Design review of a nanobody against an HNH nuclease domain-containing protein

The target was an HNH nuclease domain-containing protein from Actinomycetes, possibly a single domain of it.

Target sequence: MNNPRRLNSARRNKLRARVLATYTHCHLCGKPVDKSLAGTVLPGAPEVDEIIPVSRGGNPYAFENCQLAHRACNRLKSNHTTAWARARLAQQPPELGAGRVNETSMW

Starting nanobody, numbered sequentially along the chain: QVQLQESGGGLVQAGGSLRLSCAASGSSIGGNFVTWYRQAPGKQREWVATMLSDGSTSYASSVEGRFTLSRDNAKNTVYLQMNSLKPEDTAVYYCNLVGDEGTYWGQGTQVTVSS

Predicted complex (target, then binder):
């Protein structure tokens, strides 16, 4: 073992799978997440957002602190609050490109 | 501590109506997203409808035109009015709230639509 992030990645992968199986919409902008984009760097790709960021003491392994977000929305939120990010996205919705999946049954 | 309580489920004939309630305590629904999900036995959990913090709504295509979200901020409650119910609407309905402190789920309320 030479990368602590790699040990944590196995735990995060299980949590990510649970988040993607549980939710269908970005919790920041409210729009559907196309789960077929998983593993890409596209702005619409699914990401796990820590509701309380780790930099603010949030637990990145607690399922209740984790939510589904678009990559672009999650990047906008960064270490800000959910309320802050939602206000910004309501004013200026993200440019997500193609690949919309409303009502996905992945979960 | 945030808690959600669903109510209003029950047994109803096809074509009938029910109104579900999701009452929140410990957090305001007006500042948060509130989502209804449902799960029938042996099936995957399905998104039904979402109310955003500004009160705007969106619906799954299977329920659009039949189900309507509303809220009463004074009672801190979101309602799901379900009209023209079909047997395929039979499920446990779950309320979900996502706020700045985390994700919260209710215990669910059973809706059974008989043919």
């Amino acid at each position: 073992m030479n990368n602590p992030r790699r040990l944590n990645s196995a735990r995060r992968n299980k949590l990510r799978a649970r988040v993607l199986a549980t939710y269908t919409h970005c919790h920041l902008c409210g729009k559907p997440v196309d789960k077929s984009l998983a593993g890409t760097v596209l702005p619409g790709a699914p990401e796990v957002d820590e509701i309380i960021p780790v930099s603010r003491g949030g637990n990145p392994y607690a399922f209740e602190n984790c939510q589904l977000a678009h990559r672009a929305c999650n990047r906008l939120k960064s270490n800000h609050t959910t309320a802050w990010a939602r206000a910004r996205l309501a004013q200026q919705p993200p440019e997500l490109g193609a690949g919309r999946v409303n009502e996905t049954s992945m979960w | 501590q945030v808690q959600l309580q669903e109510s209003g489920g029950g047994l109803v004939q096809a074509g009938g109506s029910l109104r579900l309630s999701c009452a929140a305590s410990g957090s305001s629904i007006g500042g948060n997203f509130v989502t209804w999900y449902r799960q029938a036995p042996g099936k995957q959990r399905e998104w039904v409808a979402t109310m955003l913090s500004d009160g705007s709504t969106s619906y799954a295509s299977s329920v659009e035109g039949r189900f309507t979200l509303s809220r009463d901020n004074a009672k801190n409650t979101v309602y799901l009015q379900m009209n023209s119910l079909k047997p395929e609407d039979t499920a446990v309905y779950y309320c979900n709230l996502v706020g700045d402190e985390g994700t919260y789920w209710g215990q669910g309320t059973q809706v059974t639509v008989s043919s």

All structures here were modeled, and every effect on binding is a prediction rather than a measurement.

The first mutant, N32→T/G99→D/D100→E in the binder's CDR1 and CDR3, was predicted to disfavor binding relative to the starting parent sequence. N32 had only grazed target R86, and G99 target I51, T82 and R86, whereas D100 had hydrogen-bonded to the target backbone at T82 and A83. The mutant could not be placed reliably. The longer glutamate may have overshot that backbone, but its effect could not be separated from the others.

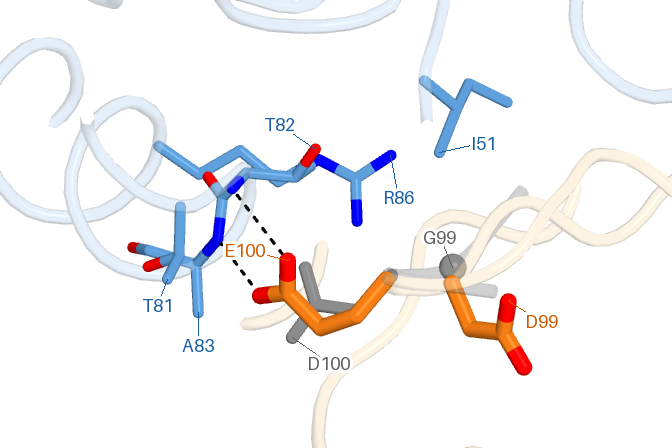
D100→E and G99→D near target I51, T82, A83 and R86, with old side chains gray, new ones orange and target residues blue. Throughout, dashed lines are the polar contacts of just the one model drawn; a bond that most other predictions lack is treated as absent in the text.

My read on L52→N/G99→S/G102→P was a large loss in predicted affinity. The original contacts were all light: L52 in CDR2 with target C29 and G30, G99 as before, and G102 in CDR3 with target I51 and E64. No dependable complex emerged. Glycine permits backbone shapes that other residues resist, proline especially, so CDR3 may have lost a conformation it needed.

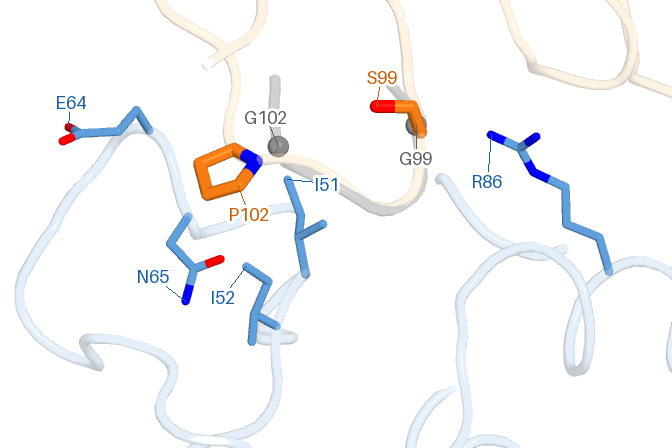
G102→P and G99→S beside target I51, I52, E64, N65 and R86.

Benchmarked against the parent sequence, the V98→P/T103→S mutant ranked far lower for predicted binding. In CDR3, V98 had rested against target H27 and Q67, its backbone hydrogen-bonding to target R86. T103 had packed against target Y23 and E64, paired its backbone with that of E64, and hydrogen-bonded to target Q67. The new arrangement was uncertain, but proline could have distorted the backbone while serine gave up threonine's methyl group.

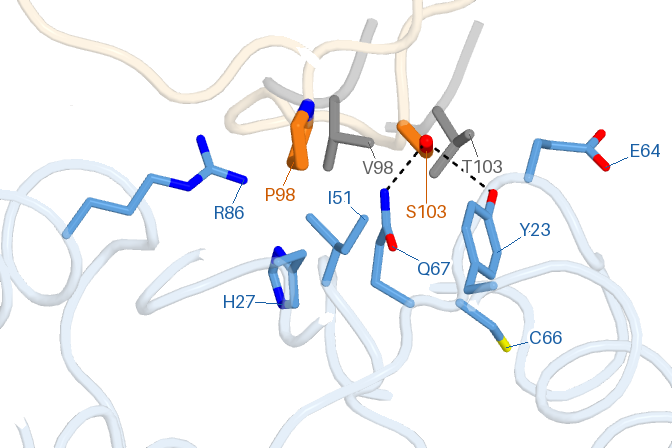
T103→S and V98→P among target Y23, H27, E64, Q67 and R86.

Modeled binding after G31→A/F33→W/T103→Y was much worse than that of the parent sequence. In CDR1, G31 had only brushed target R86, while F33 had lain across target H27, L28, C29, G30 and R86. Every mutation added bulk, and without a trustworthy pose none could be singled out. One possibility was that tyrosine was too large for the site where T103 met target Q67.

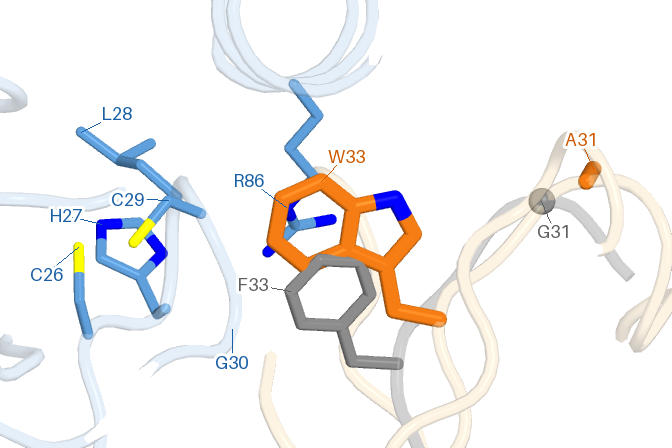
F33→W and G31→A with target C26 through G30 and R86.

With F33→W/V98→L/T103→N, the predicted affinity of the binder fell. These mutations altered both the CDR1 ring over target H27 through G30 and the CDR3 side chains that met target Q67. The mutant had no well-defined position on the target. Since F33 and V98 had both leaned on target H27, enlarging them together might have crowded it.

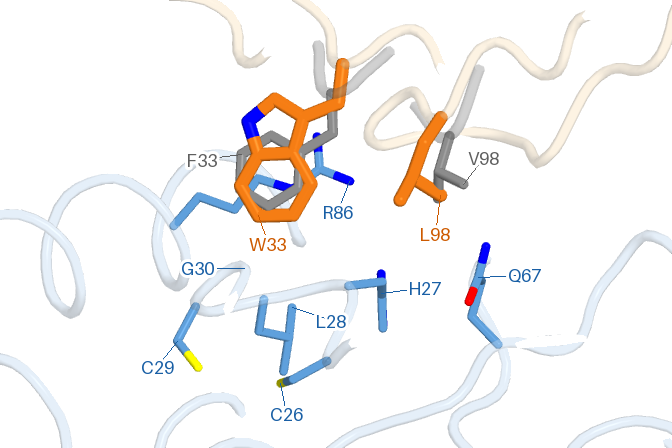
F33→W and V98→L with target C26 through G30, Q67 and R86.

F33→M alone, within the binder's CDR1, disfavored binding in the prediction. Methionine kept the packing against target H27 but lost that against L28, C29, G30 and R86. Elsewhere, binder D100 lost its hydrogen bond to the backbone of target T82. A narrow, flexible side chain apparently could not cover this patch as a flat ring did.

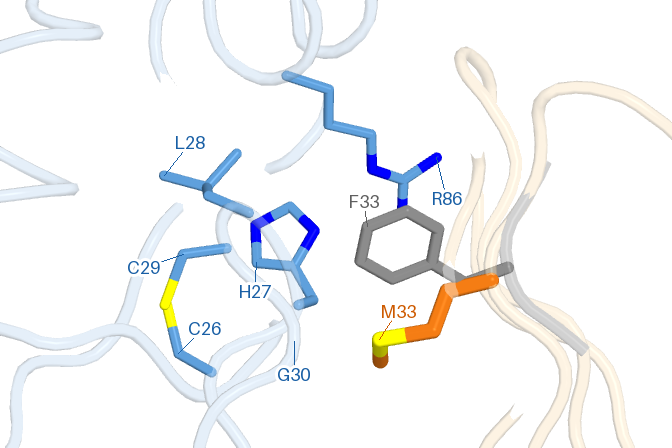
F33→M facing target C26 through G30 and R86.

I read F33→Y/Y59→F as a large drop in expected affinity. Y59 in CDR2 had made no lasting contact with the target, whereas F33 had covered target H27 through G30 and R86. No reliable pose was found. The added hydroxyl at position 33 might have been buried without a partner, although an indirect effect of Y59→F remained possible.

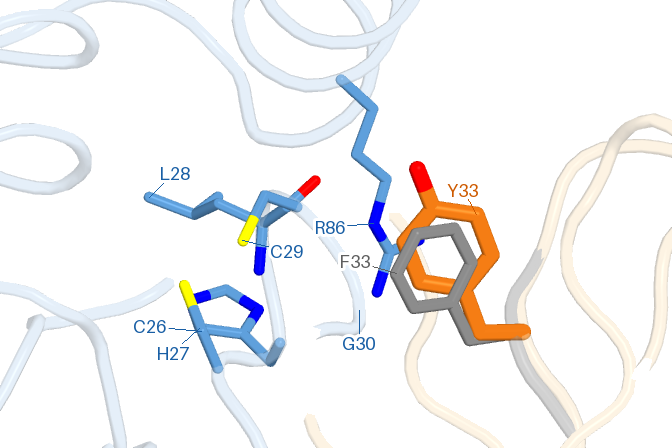
F33→Y overlaid on the parent pose, with target C26 through G30 and R86.

Compared with the parent sequence, the T103→D mutant ranked far lower for computed binding. Threonine had combined packing against target Y23 and E64 with a hydrogen bond to target Q67, and aspartate left the complex unresolved. A negative charge in that close-packed site, beside the acidic target E64, plausibly brought repulsion as well as the cost of shedding water.

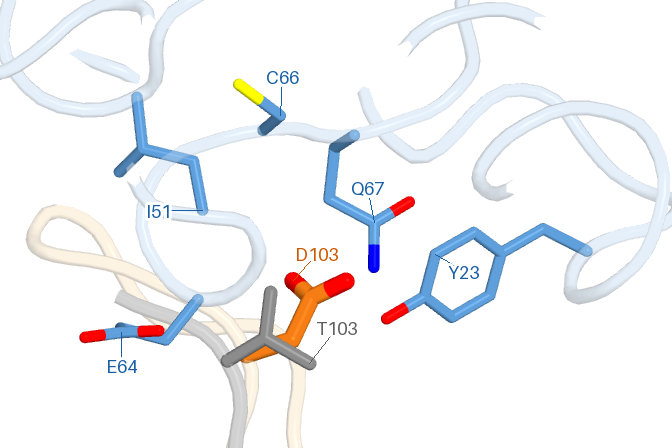
T103→D overlaid on the parent pose, with target Y23, I51, E64, C66 and Q67.

Predicted binding after F33→L/L52→I/D100→G was far worse than that of the parent sequence. The mutant lacked both the ring over target H27 through G30 and the carboxylate that had bonded to the backbone of target T82 and A83. Those losses seemed likelier causes than the conservative change at binder L52, though there was no credible complex to confirm this.

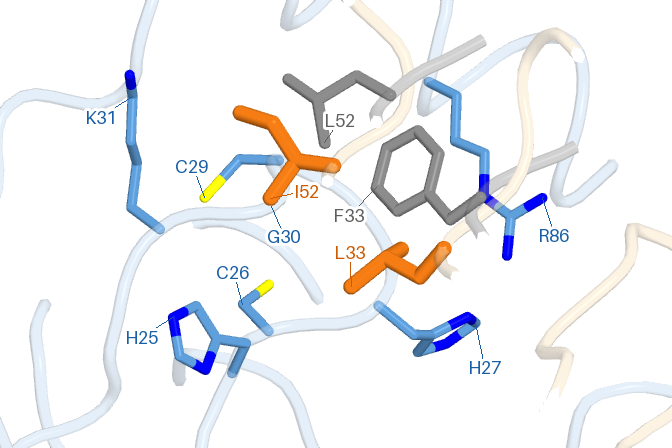
F33→L and L52→I near target H25, H27, C29, G30, K31 and R86.

With E101→Q, the predicted affinity rose, and this mutant became the parent sequence. Before and after, this CDR3 residue only skimmed target I51 and I52, so the contacts did not explain the gain. Removing a charge beside those hydrophobic side chains, while keeping nearly the same shape, may have helped.

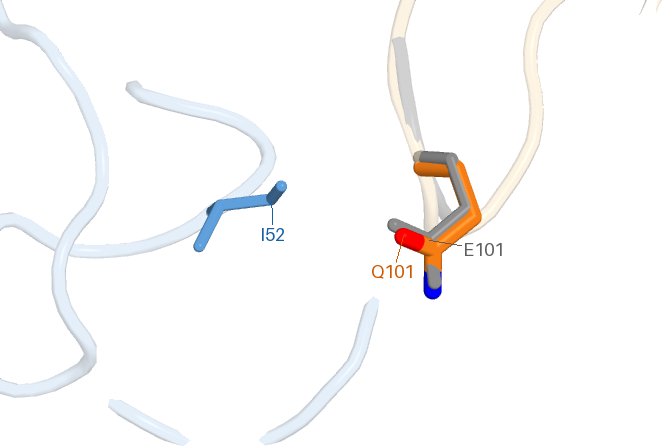
E101→Q next to target I52.

N96→R/V98→N/Q101→M within the binder's CDR3 was predicted to disfavor binding strongly. N96 had made glancing contact with target Y23 and Q67, V98 had packed against target H27 and Q67, and Q101 had lain near target I51 and I52. The mutant's placement was uncertain. A long, charged arginine may have been hard to accommodate near target Q67, but the other mutations could also have contributed.

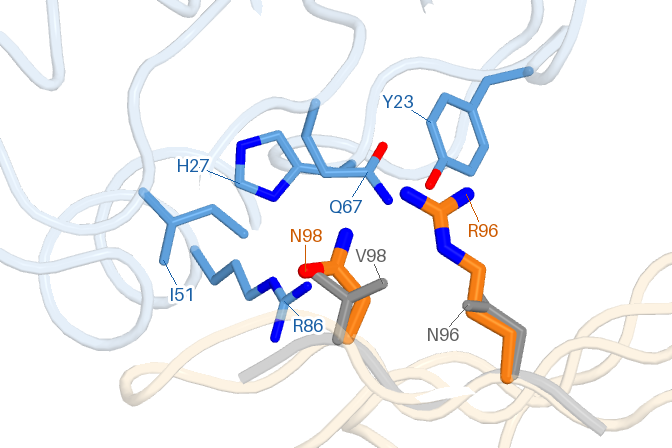
V98→N and N96→R overlaid on the parent pose, with target Y23, H27, I51, Q67 and R86.

My read on G99→Y was a loss in modeled affinity. For all its size, tyrosine only brushed target I51 and T82, and glycine's faint contact with target R86 disappeared. Farther along CDR3, T103 lost a hydrogen bond to the backbone of target E64. This suggested that replacing the glycine shifted the loop without adding useful packing.

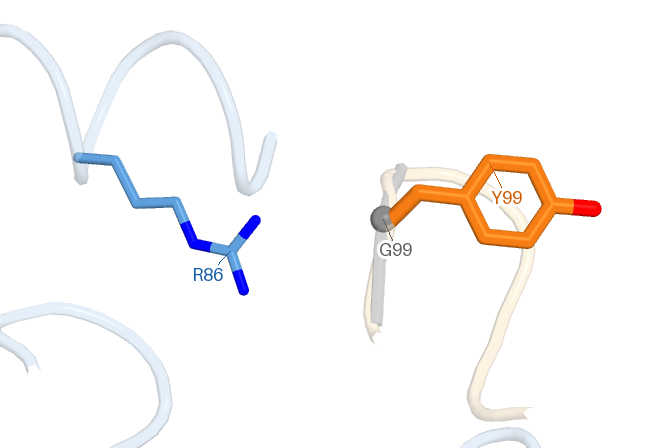
G99→Y next to target R86.

Benchmarked against the parent sequence, the F33→W/T103→N mutant ranked higher for predicted binding, and both mutations were carried forward. In the Q101 parent, F33 had covered target H27, L28, C29 and R86, and the broader tryptophan reached target G30 as well. N103 kept the packing and backbone pairing with target E64 and the hydrogen bond to target Q67. It gave up threonine's side-chain bond to the E64 backbone, but packed against Q67 and hydrogen-bonded to target Y23 and the backbone of target C66. Binder framework residue W105 also gained a hydrogen bond to target Y23.

Either mutation could have supplied the gain. The same pair had fared poorly alongside V98→L, which cast suspicion on the leucine, although that mutant also still carried E101.

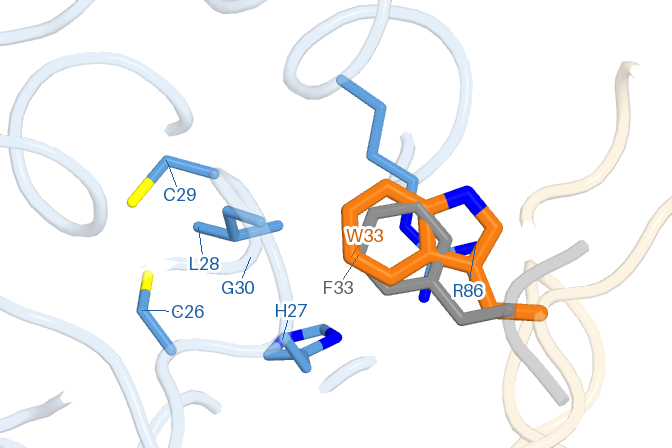
F33→W facing target C26 through G30 and R86.

Computed binding after V98→W/G99→W/D100→G was much worse than that of the new parent sequence. V98 had sat against target Q67 with its backbone bonded to target R86, G99 had lain near target I51 and T82, and D100 had held the target backbone at T82 and A83. No convincing pose remained. Adjacent tryptophans probably overfilled the space, while glycine removed the side chain that had anchored this part of CDR3.

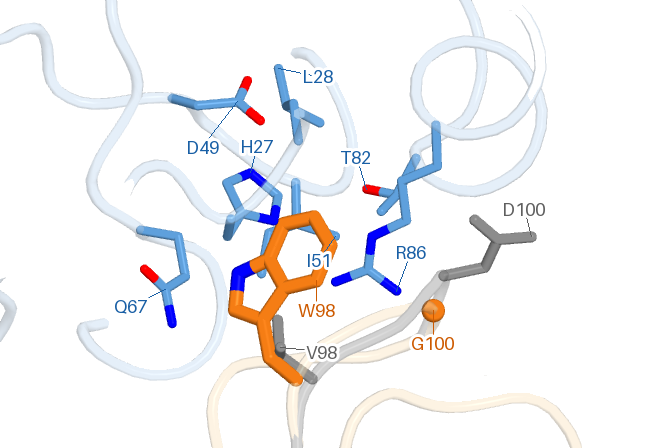
V98→W and D100→G overlaid on the parent pose, with target H27, I51, Q67, T82 and R86.

With W33→N/G99→T/D100→K, the expected affinity fell sharply. The binder could not be positioned with confidence, so any explanation rested on the old contacts. Asparagine offered little of the surface that tryptophan had spread over target H27 through G30, and threonine restricted a flexible point in CDR3. Lysine could not accept hydrogen bonds from the backbone of target T82 and A83, as aspartate presumably had.

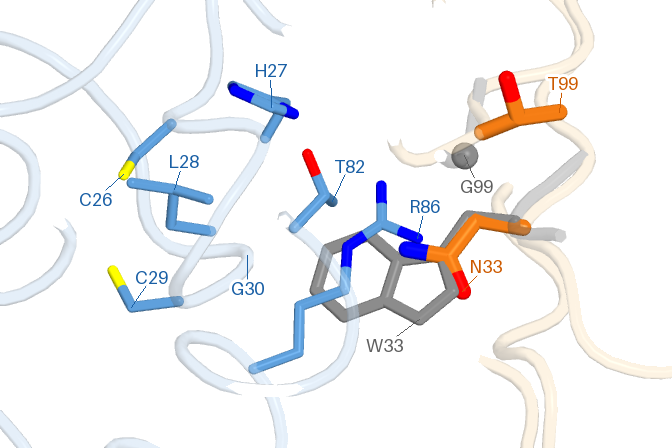
W33→N and G99→T overlaid on the parent pose, with target C26 through G30, T82 and R86.

V98→S/Q101→T/N103→T within the binder's CDR3 favored binding in the prediction, and this mutant became the parent sequence. S98 hydrogen-bonded to target Q67, where valine had only packed, and kept the backbone bond to target R86. T101 lightly touched target I51 and I52, where glutamine had grazed only I52. The restored T103 lost asparagine's bond to the backbone of target C66, but retained the interactions with target Y23, E64 and Q67 and added packing against target I51. In the binder framework, Y37 gained a hydrogen bond to the backbone of target T24. Small hydroxyl side chains seemed to suit the polar amide of target Q67, though no mutation was tested separately.

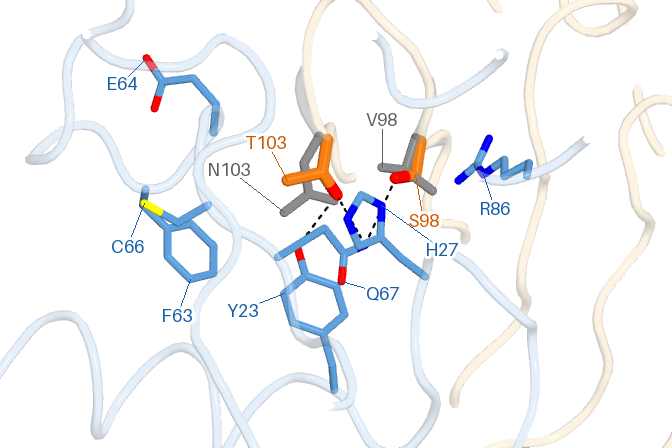
N103→T and V98→S among target Y23, H27, E64, C66, Q67 and R86.

I read the binder mutations G30→S/S53→D as a large loss in predicted affinity. Neither G30 in CDR1 nor S53 in CDR2 had touched the target consistently, and the mutant gave no reliable complex, so contacts did not account for the result. A changed loop shape or the added negative charge might have been responsible.

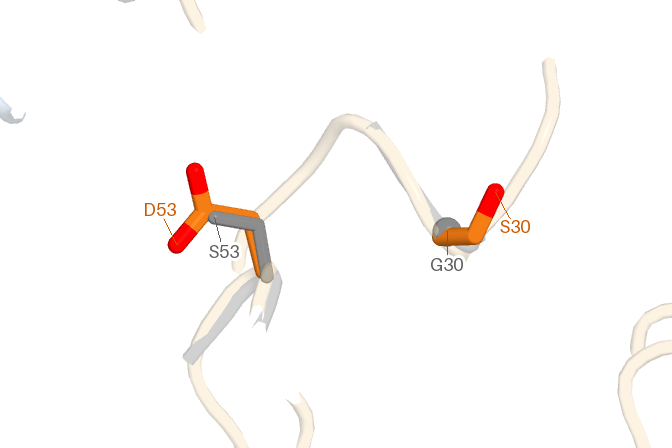
Binder mutations S53→D and G30→S overlaid on the parent pose, with no target residue close enough to draw.

Set against the parent sequence, the I29→V/G30→S mutant ranked about equally for predicted binding and was not carried forward. Neither CDR1 position had a persistent target contact before or after. Because G30→S was tolerated here, S53→D became the likelier cause of the previous loss, although it was never tested alone.

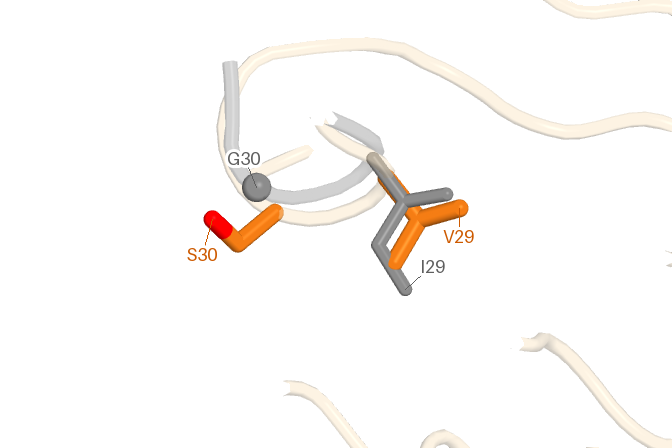
Binder mutations I29→V and G30→S, with no target residue close enough to draw.

The best design overall was the one produced by V98→S/Q101→T/N103→T. It differed from the start by F33→W/V98→S/E101→T, ranked far above it for predicted binding, and had a confidently modeled interface.

Final sequence: QVQLQESGGGLVQAGGSLRLSCAASGSSIGGNWVTWYRQAPGKQREWVATMLSDGSTSYASSVEGRFTLSRDNAKNTVYLQMNSLKPEDTAVYYCNLSGDTGTYWGQGTQVTVSS

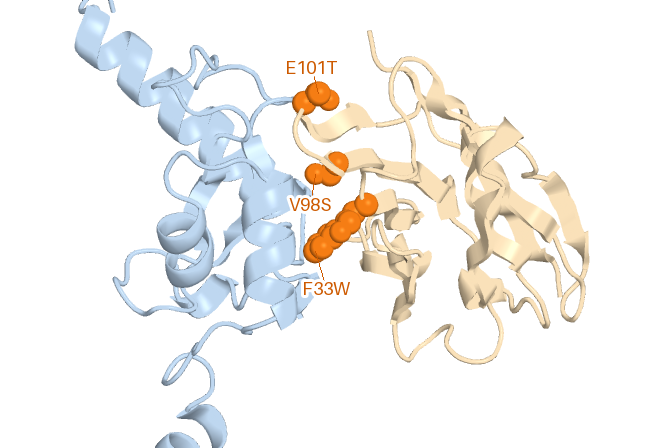
The whole final complex, with the target pale blue, the binder pale orange and the side chains that differ from the start as orange spheres.

Taken together, the predictions favored a broad aromatic side chain at binder position 33, tryptophan or phenylalanine, over target H27 through G30 and R86. In CDR3 they favored compact, neutral residues around target Q67: serine at 98, where valine also served, and threonine or asparagine at 103, which also engaged target Y23 and E64. Every improved design kept G99, G102 and the D100 that bonded to the backbone of target T82 and A83, and an uncharged polar residue was preferred at 101. Binder framework aromatics Y37, W47 and W105 completed the interface along target T22 through H25 and were never varied.

The clearest things to avoid, each predicted to weaken binding on its own, were methionine at binder position 33, tyrosine at 99 and especially aspartate at 103. With less certainty, because they came with other mutations, the predictions also argued against tyrosine or smaller side chains at 33, bulky residues at 98 or 103, proline at 98 or 102, aspartate at 53, and replacing D100.